The binder covered a helical surface on a chorismate mutase domain-containing protein from the Microgenomates group. Charged side chains lay toward either end of this surface, with leucines, threonines and a glutamine among them. The binder, a miniprotein of 63 residues, lay against it with two helices. All structures described here were predicted, and each verdict on binding was computed from them rather than measured.

Target sequence: MSKVTNAIEKKRAEIDALNTQLVALIAKRIGVAKEIGELKKQEKIAVQDHEREHLVLTQARTDAALYNIDASYIEDVFRAIMKGARDVQK

Starting binder sequence: SRAEDDKRVRAYIASVREEFLQTGSLEKARKVGARFARQLAGKSERTRRLYRRELARLEAEMQ

A model of the two together, with the target as the first chain:
């Protein structure tokens, strides 16, 4: 029995819990995007708003820097999240 | 914490400055600044006042 092996297992359990939270947050975000999409249909507003997406990415990069996380990595993640949100609005 | 909030304010101001440097546009920099103000709405009055003061100083520099 290894103390290191047990510590690794505990850290993996923490990651599993975080992954569950991440998926739940993304699902909630998609739900909000669906509601926005319905409002856009009522007002005949285009689905993609490039200026809005620039602001989202700027915020995400700034927050990443606060946590010493690579800004380009976070940008890639948020681009994927935003693509998913746009797709459910079409 | 106060220290975490101060770091956040500094990062937000730096990001507004970078937007202006990259685009040359006061309008685009102000939009970033306004978004960050909304993100700070749940913070203490001290933190919100600090941000507004630092943003005003930056905007004066950009003109």
């Amino acid at each position: 029995m290894s103390k290191v092996t047990n510590a690794i297992e505990k850290k993996r359990a923490e990651i599993d819990a975080l992954n569950t939270q991440l998926v739940a947050l993304i699902a909630k975000r998609i739900g909000v995007a669906k509601e926005i999409g319905e409002l856009k249909k009522q007002e005949k507003i285009a689905v993609q708003d490039h200026e809005r997406e620039h602001l989202v990415l700027t915020q995400a990069r700034t927050d990443a820097a606060l946590y010493n996380i690579d800004a380009s990595y976070i940008e890639d993640v948020f681009r994927a999240i935003m693509k998913g949100a746009r797709d459910v609005q079409k | 914490s106060r220290a975490e909030d101060d770091k956040r304010v500094r990062a937000y101001i730096a990001s507004v400055r970078e937007e202006f440097l990259q685009t040359g546009s006061l309008e685009k920099a102000r939009k970033v600044g306004a978004r960050f103000a909304r993100q700070l709405a749940g913070k203490s009055e001290r933190t919100r006042r600090l941000y507004r003061r630092e943003l005003a100083r930056l905007e004066a520099e950009m003109q």

In the starting model, the binder's first helix ran along the length of the site. Its K7, R8 and A11 gathered around target L66, with R8 also reaching target D63 and Y67. Farther along, binder Y12, S15 and E19 made hydrogen bonds to target Q59, T62 and H54, respectively. On the second helix, binder K31 paired with target E51, while V32, R35, F36 and Q39 covered the target from L55 to T62. Each round mutated the working design, the best sequence found up to that point, and was compared with it.

Round 1 combined K7E and A11L. Judged against the working design, the variant's predicted hold on the target was looser. Both original residues, on the first helix, had rested against target L66, but the variant could not be placed on the target with confidence, so its contacts were unknown. Reversing a charge or crowding the leucine could have been responsible, and the two mutations could not be told apart. Neither was kept.

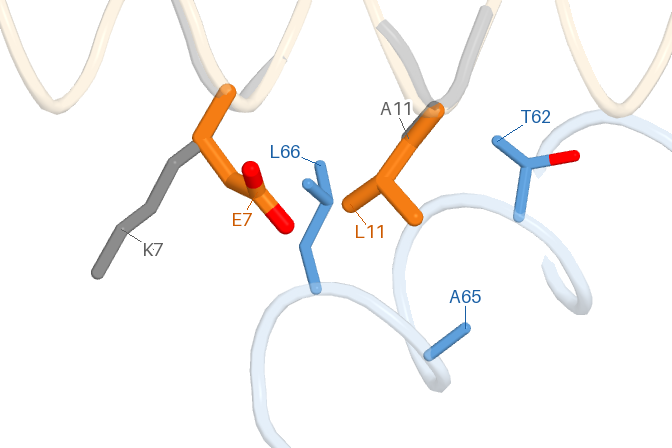
K7E and A11L, laid onto the earlier design's pose near target T62, A65 and L66, with old side chains in gray, new ones in orange and target residues in blue. Dashes in these pictures mark polar contacts in a single prediction; the text counts only contacts that most of the models share.

Round 2 introduced R35F on the second helix. According to the prediction, this variant bound the target far better than the working design. The arginine had lain across target L55, V56 and Q59, with its positive charge close to that of target R52. Phenylalanine kept the contacts with L55 and Q59 and carried no charge, so the gain plausibly came from relieving repulsion while giving the leucine a nonpolar partner. Next door, binder F36 shifted from target T62 to T58, which binder V32 no longer touched. R35F was carried forward.

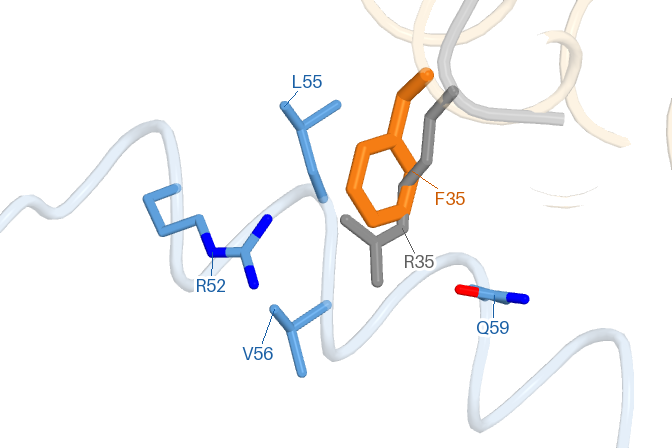
R35F beside target R52, L55, V56 and Q59.

Round 3 paired E4F with F35Y. The variant probably bound the target better. Near the start of the first helix, binder E4 had made no lasting contact, whereas F4 settled against target L66 and Y67, a leucine and an aromatic ring well suited to a hydrophobic neighbor. At binder position 35, tyrosine preserved the packing against target L55 and Q59 and added a hydrogen bond to Q59. Either mutation or both could have helped, and both entered the working design.

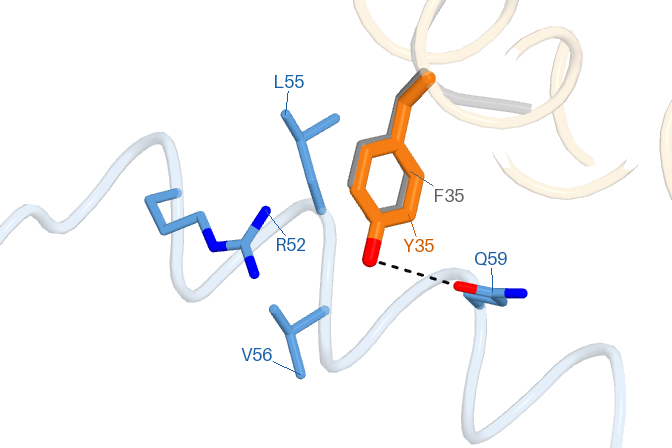
F35Y beside target R52, L55, V56 and Q59.

Round 4 tested E19D together with Y35G. According to the structural model, the pair decreased binding to the target. The shorter D19 still made a hydrogen bond to target H54 but no longer packed against it. Glycine removed the ring that had covered target L55 and Q59, leaving only a backbone hydrogen bond to Q59. Binder Y12 also lost its bond to Q59, and binder R38 came near the like charge of target R52. Lost packing was a reasonable explanation, as was glycine's tendency to destabilize helices, but the cost could not be divided between the mutations. Both were discarded.

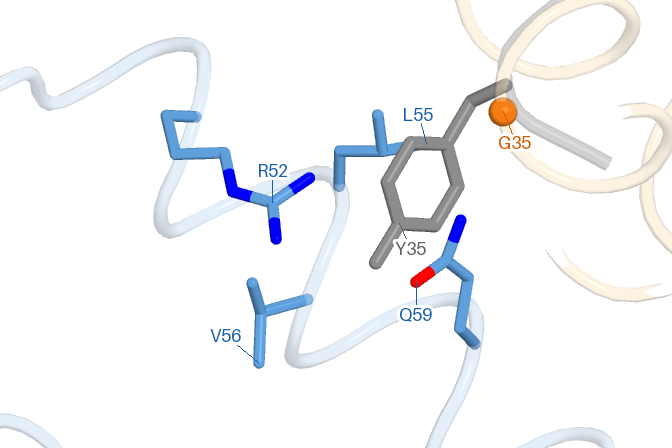
Y35G beside target R52, L55, V56 and Q59.

In round 5, a binder carrying F4K and E19Y was expected to bind the target much less strongly. Lysine at binder position 4 found no stable partner, giving up the phenylalanine's contacts with target L66 and Y67. Y19, like the glutamate before it, packed against target H54 and formed a hydrogen bond with it. The more visible loss was therefore at position 4, although this round alone could not assign the cause. The working design kept F4 and E19.

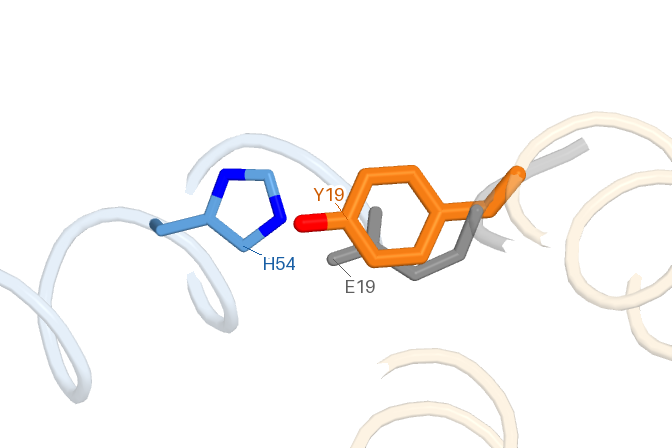
E19Y beside target H54.

Round 6 made the mutation F36E on the second helix. The variant's modelled hold on the target was looser than that of the working design. The phenylalanine had packed against target T58 and Q59, while the glutamate only grazed Q59. Binder Y12 gained some packing on Q59, but the hydrogen bonds from binder S15 to target T62 and from binder Y35 to target Q59 disappeared. The ring seemed to fill the middle of the interface and support its polar neighbors in a way that a flexible, charged side chain could not. F36 stayed.

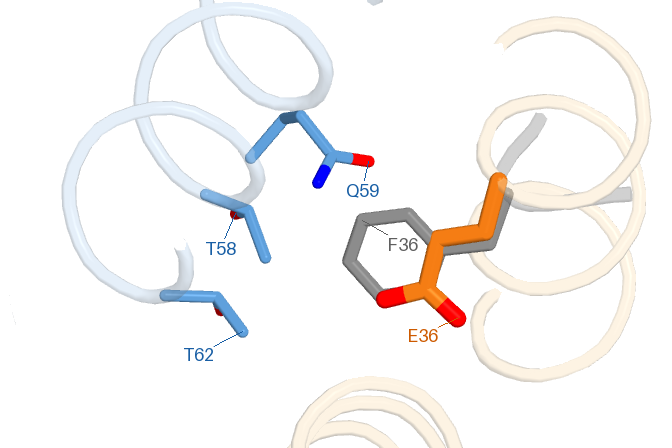
F36E beside target T58, Q59 and T62.

Round 7 examined E19Y by itself. The prediction was that this variant bound the target worse than the working design. Both glutamate and tyrosine packed against target H54 and made a hydrogen bond to it, so the contacts did not explain the decline. Because the loss was smaller than in round 5, F4K had probably added to the damage there. E19 was retained.

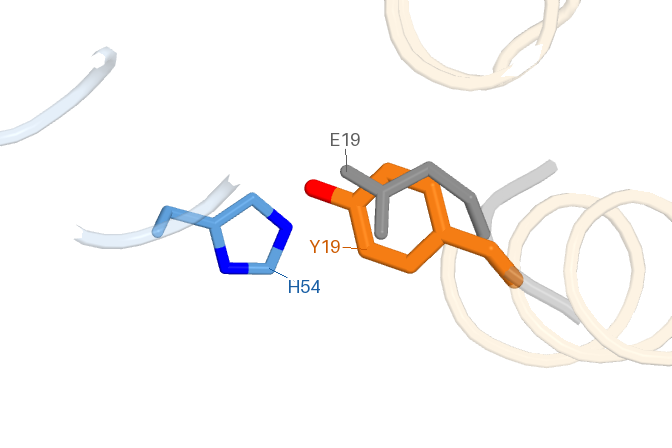
E19Y beside target H54.

Round 8 tried Y35W. The variant probably bound the target about equally well. Tryptophan reproduced the tyrosine's packing against target L55 and Q59 and its hydrogen bond to Q59, and also reached target V56. Elsewhere, binder K7 gained a hydrogen bond to the backbone of target L66, binder R8 lost one to target Y67, and binder F36 moved from target T58 to T62. The site evidently had room for a larger ring, but the extra surface brought no clear reward, and Y35 remained.

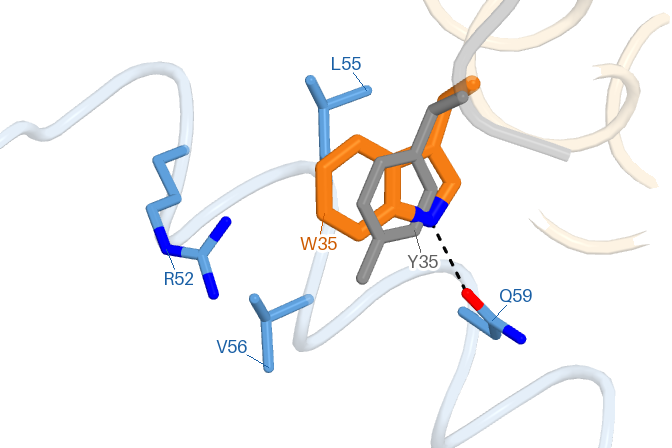
Y35W beside target R52, L55, V56 and Q59.

Round 9 introduced R8V on the first helix. In the structural model, it left binding to the target essentially unaffected. Valine still packed against target L66 but could form neither the arginine's salt bridge to target D63 nor its hydrogen bond to target Y67. Binder K7 also slipped off L66. The polar contacts of R8 apparently contributed little overall, perhaps because water competes well for such groups at the edge of an interface. With nothing gained, the working design kept R8.

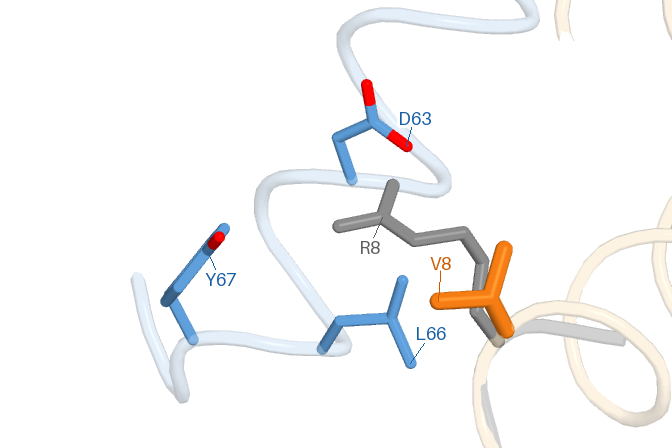
R8V beside target D63, L66 and Y67.

In round 10, the binder with F4S was predicted to bind the target less strongly. The small, polar serine made no persistent contact where phenylalanine had lain against target L66 and Y67. This single mutation showed that F4 contributed in its own right, most likely by covering nonpolar surface that glutamate, lysine and serine had all failed to engage. F4 was kept.

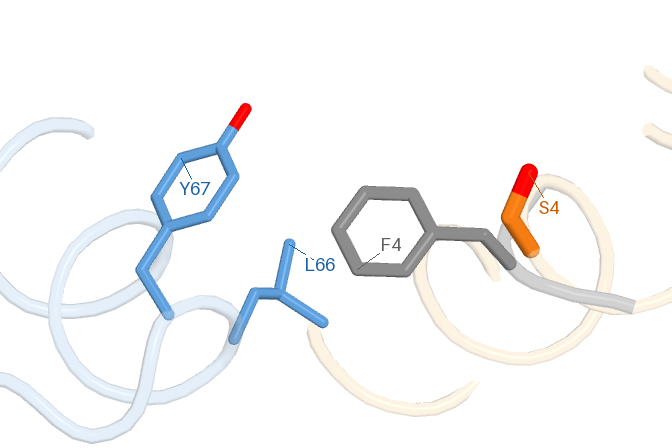
F4S beside target L66 and Y67.

Round 11 tested A11V. Compared with the working design, the variant's computed hold on the target was neither firmer nor looser. Alanine had touched target L66, whereas the branched valine leaned on target T62. Binder K7 gained a hydrogen bond to the backbone of L66, and binder F36 gained contact with T62. Against this, binder R8 lost its polar links to target D63 and Y67, and binder Y35 lost its hydrogen bond to target Q59. The exchanges appeared to balance, and A11V was not adopted.

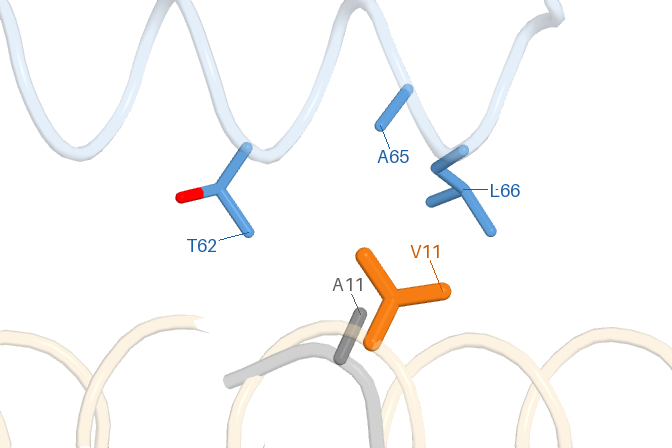
A11V beside target T62, A65 and L66.

Round 12 brought S15H to the first helix. According to the prediction, this variant bound the target far worse than the working design. Serine had fitted against target T62 and made a hydrogen bond to it. Histidine did neither, and instead rested on target T58, which binder F36 ceased to touch. The likely reading was that the helices approached closely here, so that a small hydroxyl-bearing residue suited the threonine while a ring intruded on its neighbors. S15 stayed.

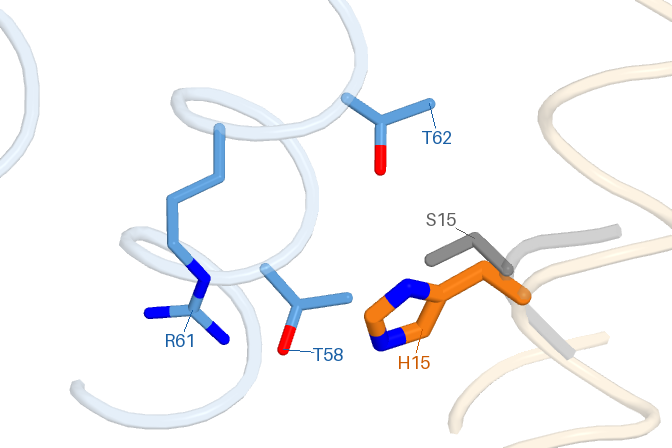
S15H beside target T58, R61 and T62.

Round 13 tried Y35T. The variant probably bound the target worse. Threonine scarcely reached target L55 and Q59, and its hydroxyl did not replace the tyrosine's hydrogen bond. Binder Q39 formed a bond to Q59 as binder Y12 lost one, while binder V32 and F36 picked up target T58 and T62, respectively, but these adjustments did not compensate. Taken with the other variants at position 35, the result suggested that a broad, uncharged ring mattered more there than a hydroxyl alone. Y35 was retained.

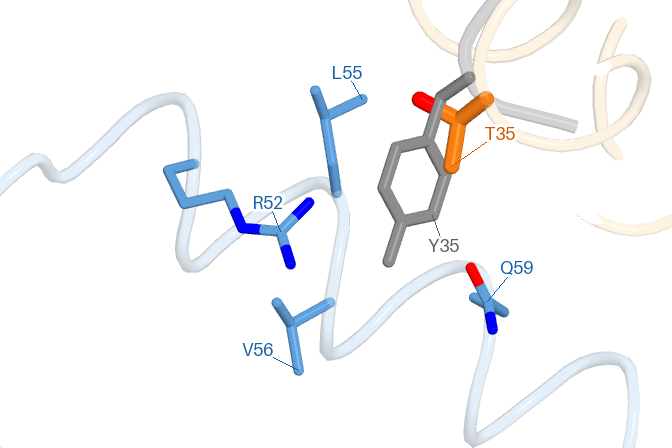
Y35T beside target R52, L55, V56 and Q59.

Round 14 made the mutation K31Y on the second helix. According to the structural model, it decreased binding to the target. Lysine had packed against target E51 and formed a salt bridge with it. Tyrosine kept the packing and extended it to target L55, but could not pair with the negative charge. Unlike the salt bridge at binder position 8, this one seemed worth more than the nonpolar contact offered in its place. K31 remained.

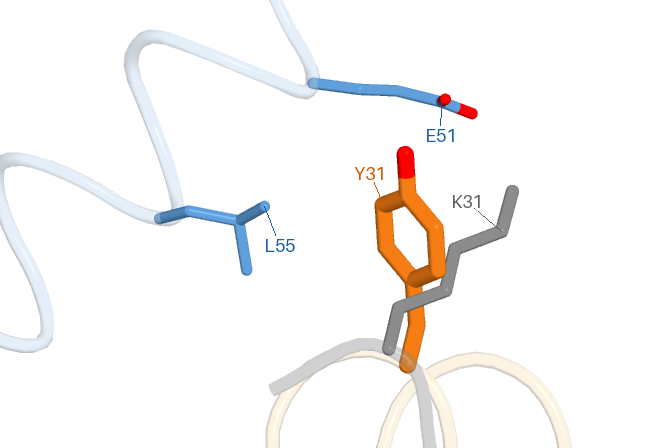
K31Y beside target E51 and L55.

In round 15, a binder bearing Y12K was expected to bind the target far less strongly. In the working design, this first-helix tyrosine packed against target T62 and made hydrogen bonds to target Q59 and D63. Lysine merely brushed T62 and D63, forming no salt bridge despite its complementary charge. Binder R8 also lost its links to target D63 and Y67, and binder V32 left target L55. The rigid ring and its hydroxyl had presumably steadied much of the interface, and Y12 was kept.

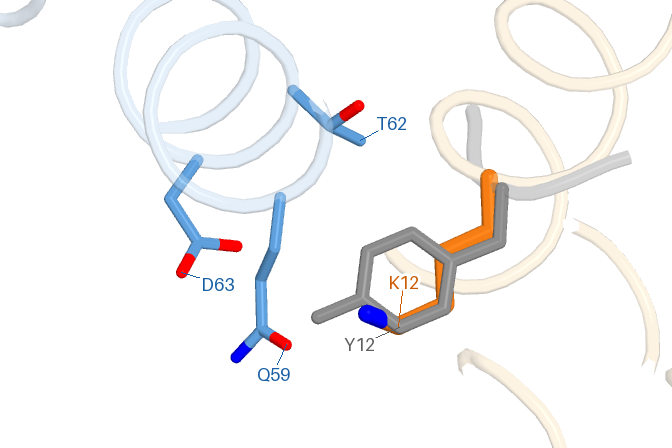
Y12K beside target Q59, T62 and D63.

Round 16 introduced A11Y. Judged against the working design, the variant's predicted hold on the target was firmer. Alanine had touched only target L66, while tyrosine spread across both A65 and L66. Valine had traded one contact for another at this position, but the longer, flat ring kept the original and added to it, which probably accounted for the gain. A11Y was carried forward.

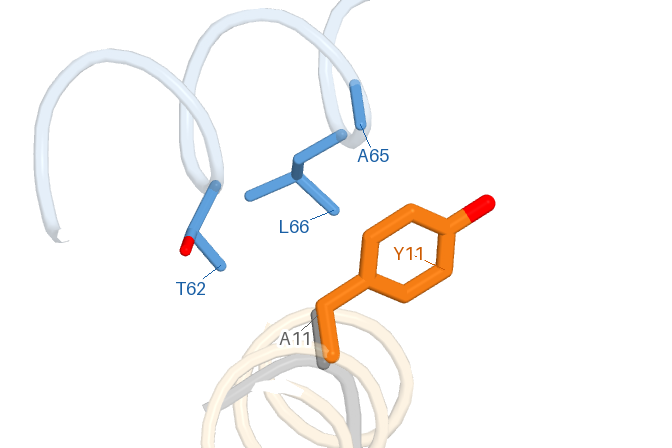
A11Y beside target T62, A65 and L66.

That variant was the best design overall. It differed from the start by E4F, A11Y and R35Y, the last reached by way of phenylalanine. Its interface was modelled with confidence, and its predicted binding was far better than that of the starting binder.

Final binder sequence: SRAFDDKRVRYYIASVREEFLQTGSLEKARKVGAYFARQLAGKSERTRRLYRRELARLEAEMQ

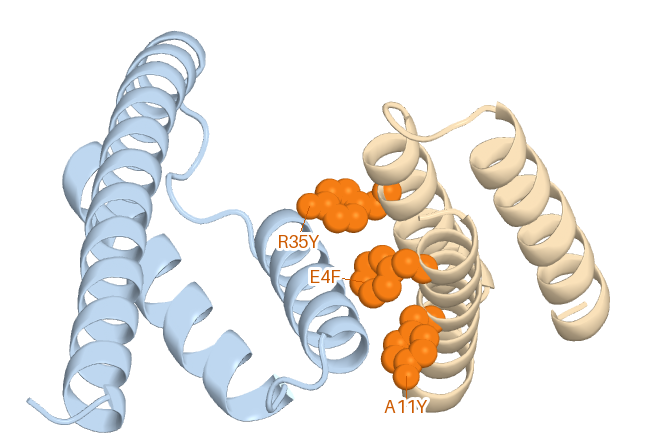
The whole final complex, with the target in pale blue, the binder in pale orange and the side chains that differ from the start as orange spheres.

For this target, the predictions favored aromatic cover over two nonpolar patches. Target A65, L66 and Y67 were best served by phenylalanine at binder position 4 and tyrosine at 11. Target L55 and neighboring Q59 called for an uncharged ring at binder position 35, where tyrosine and tryptophan did about equally well. Between the patches, the models favored binder Y12 for its packing and hydrogen bonds, F36 against target T58, Q59 and T62, and the small S15 against T62. Toward the other end of the site, they preferred binder K31 opposite target E51 and binder E19 opposite target H54, whereas binder position 8 tolerated valine in place of arginine.

The predictions argued against a positive charge near target R52, small residues at binder position 35, and polar or charged replacements for the rings at 4, 12 and 36. Nor did they reward rings everywhere: those tried at binder positions 15, 19 and 31 all lowered predicted binding, and these positions were better left with their original polar side chains.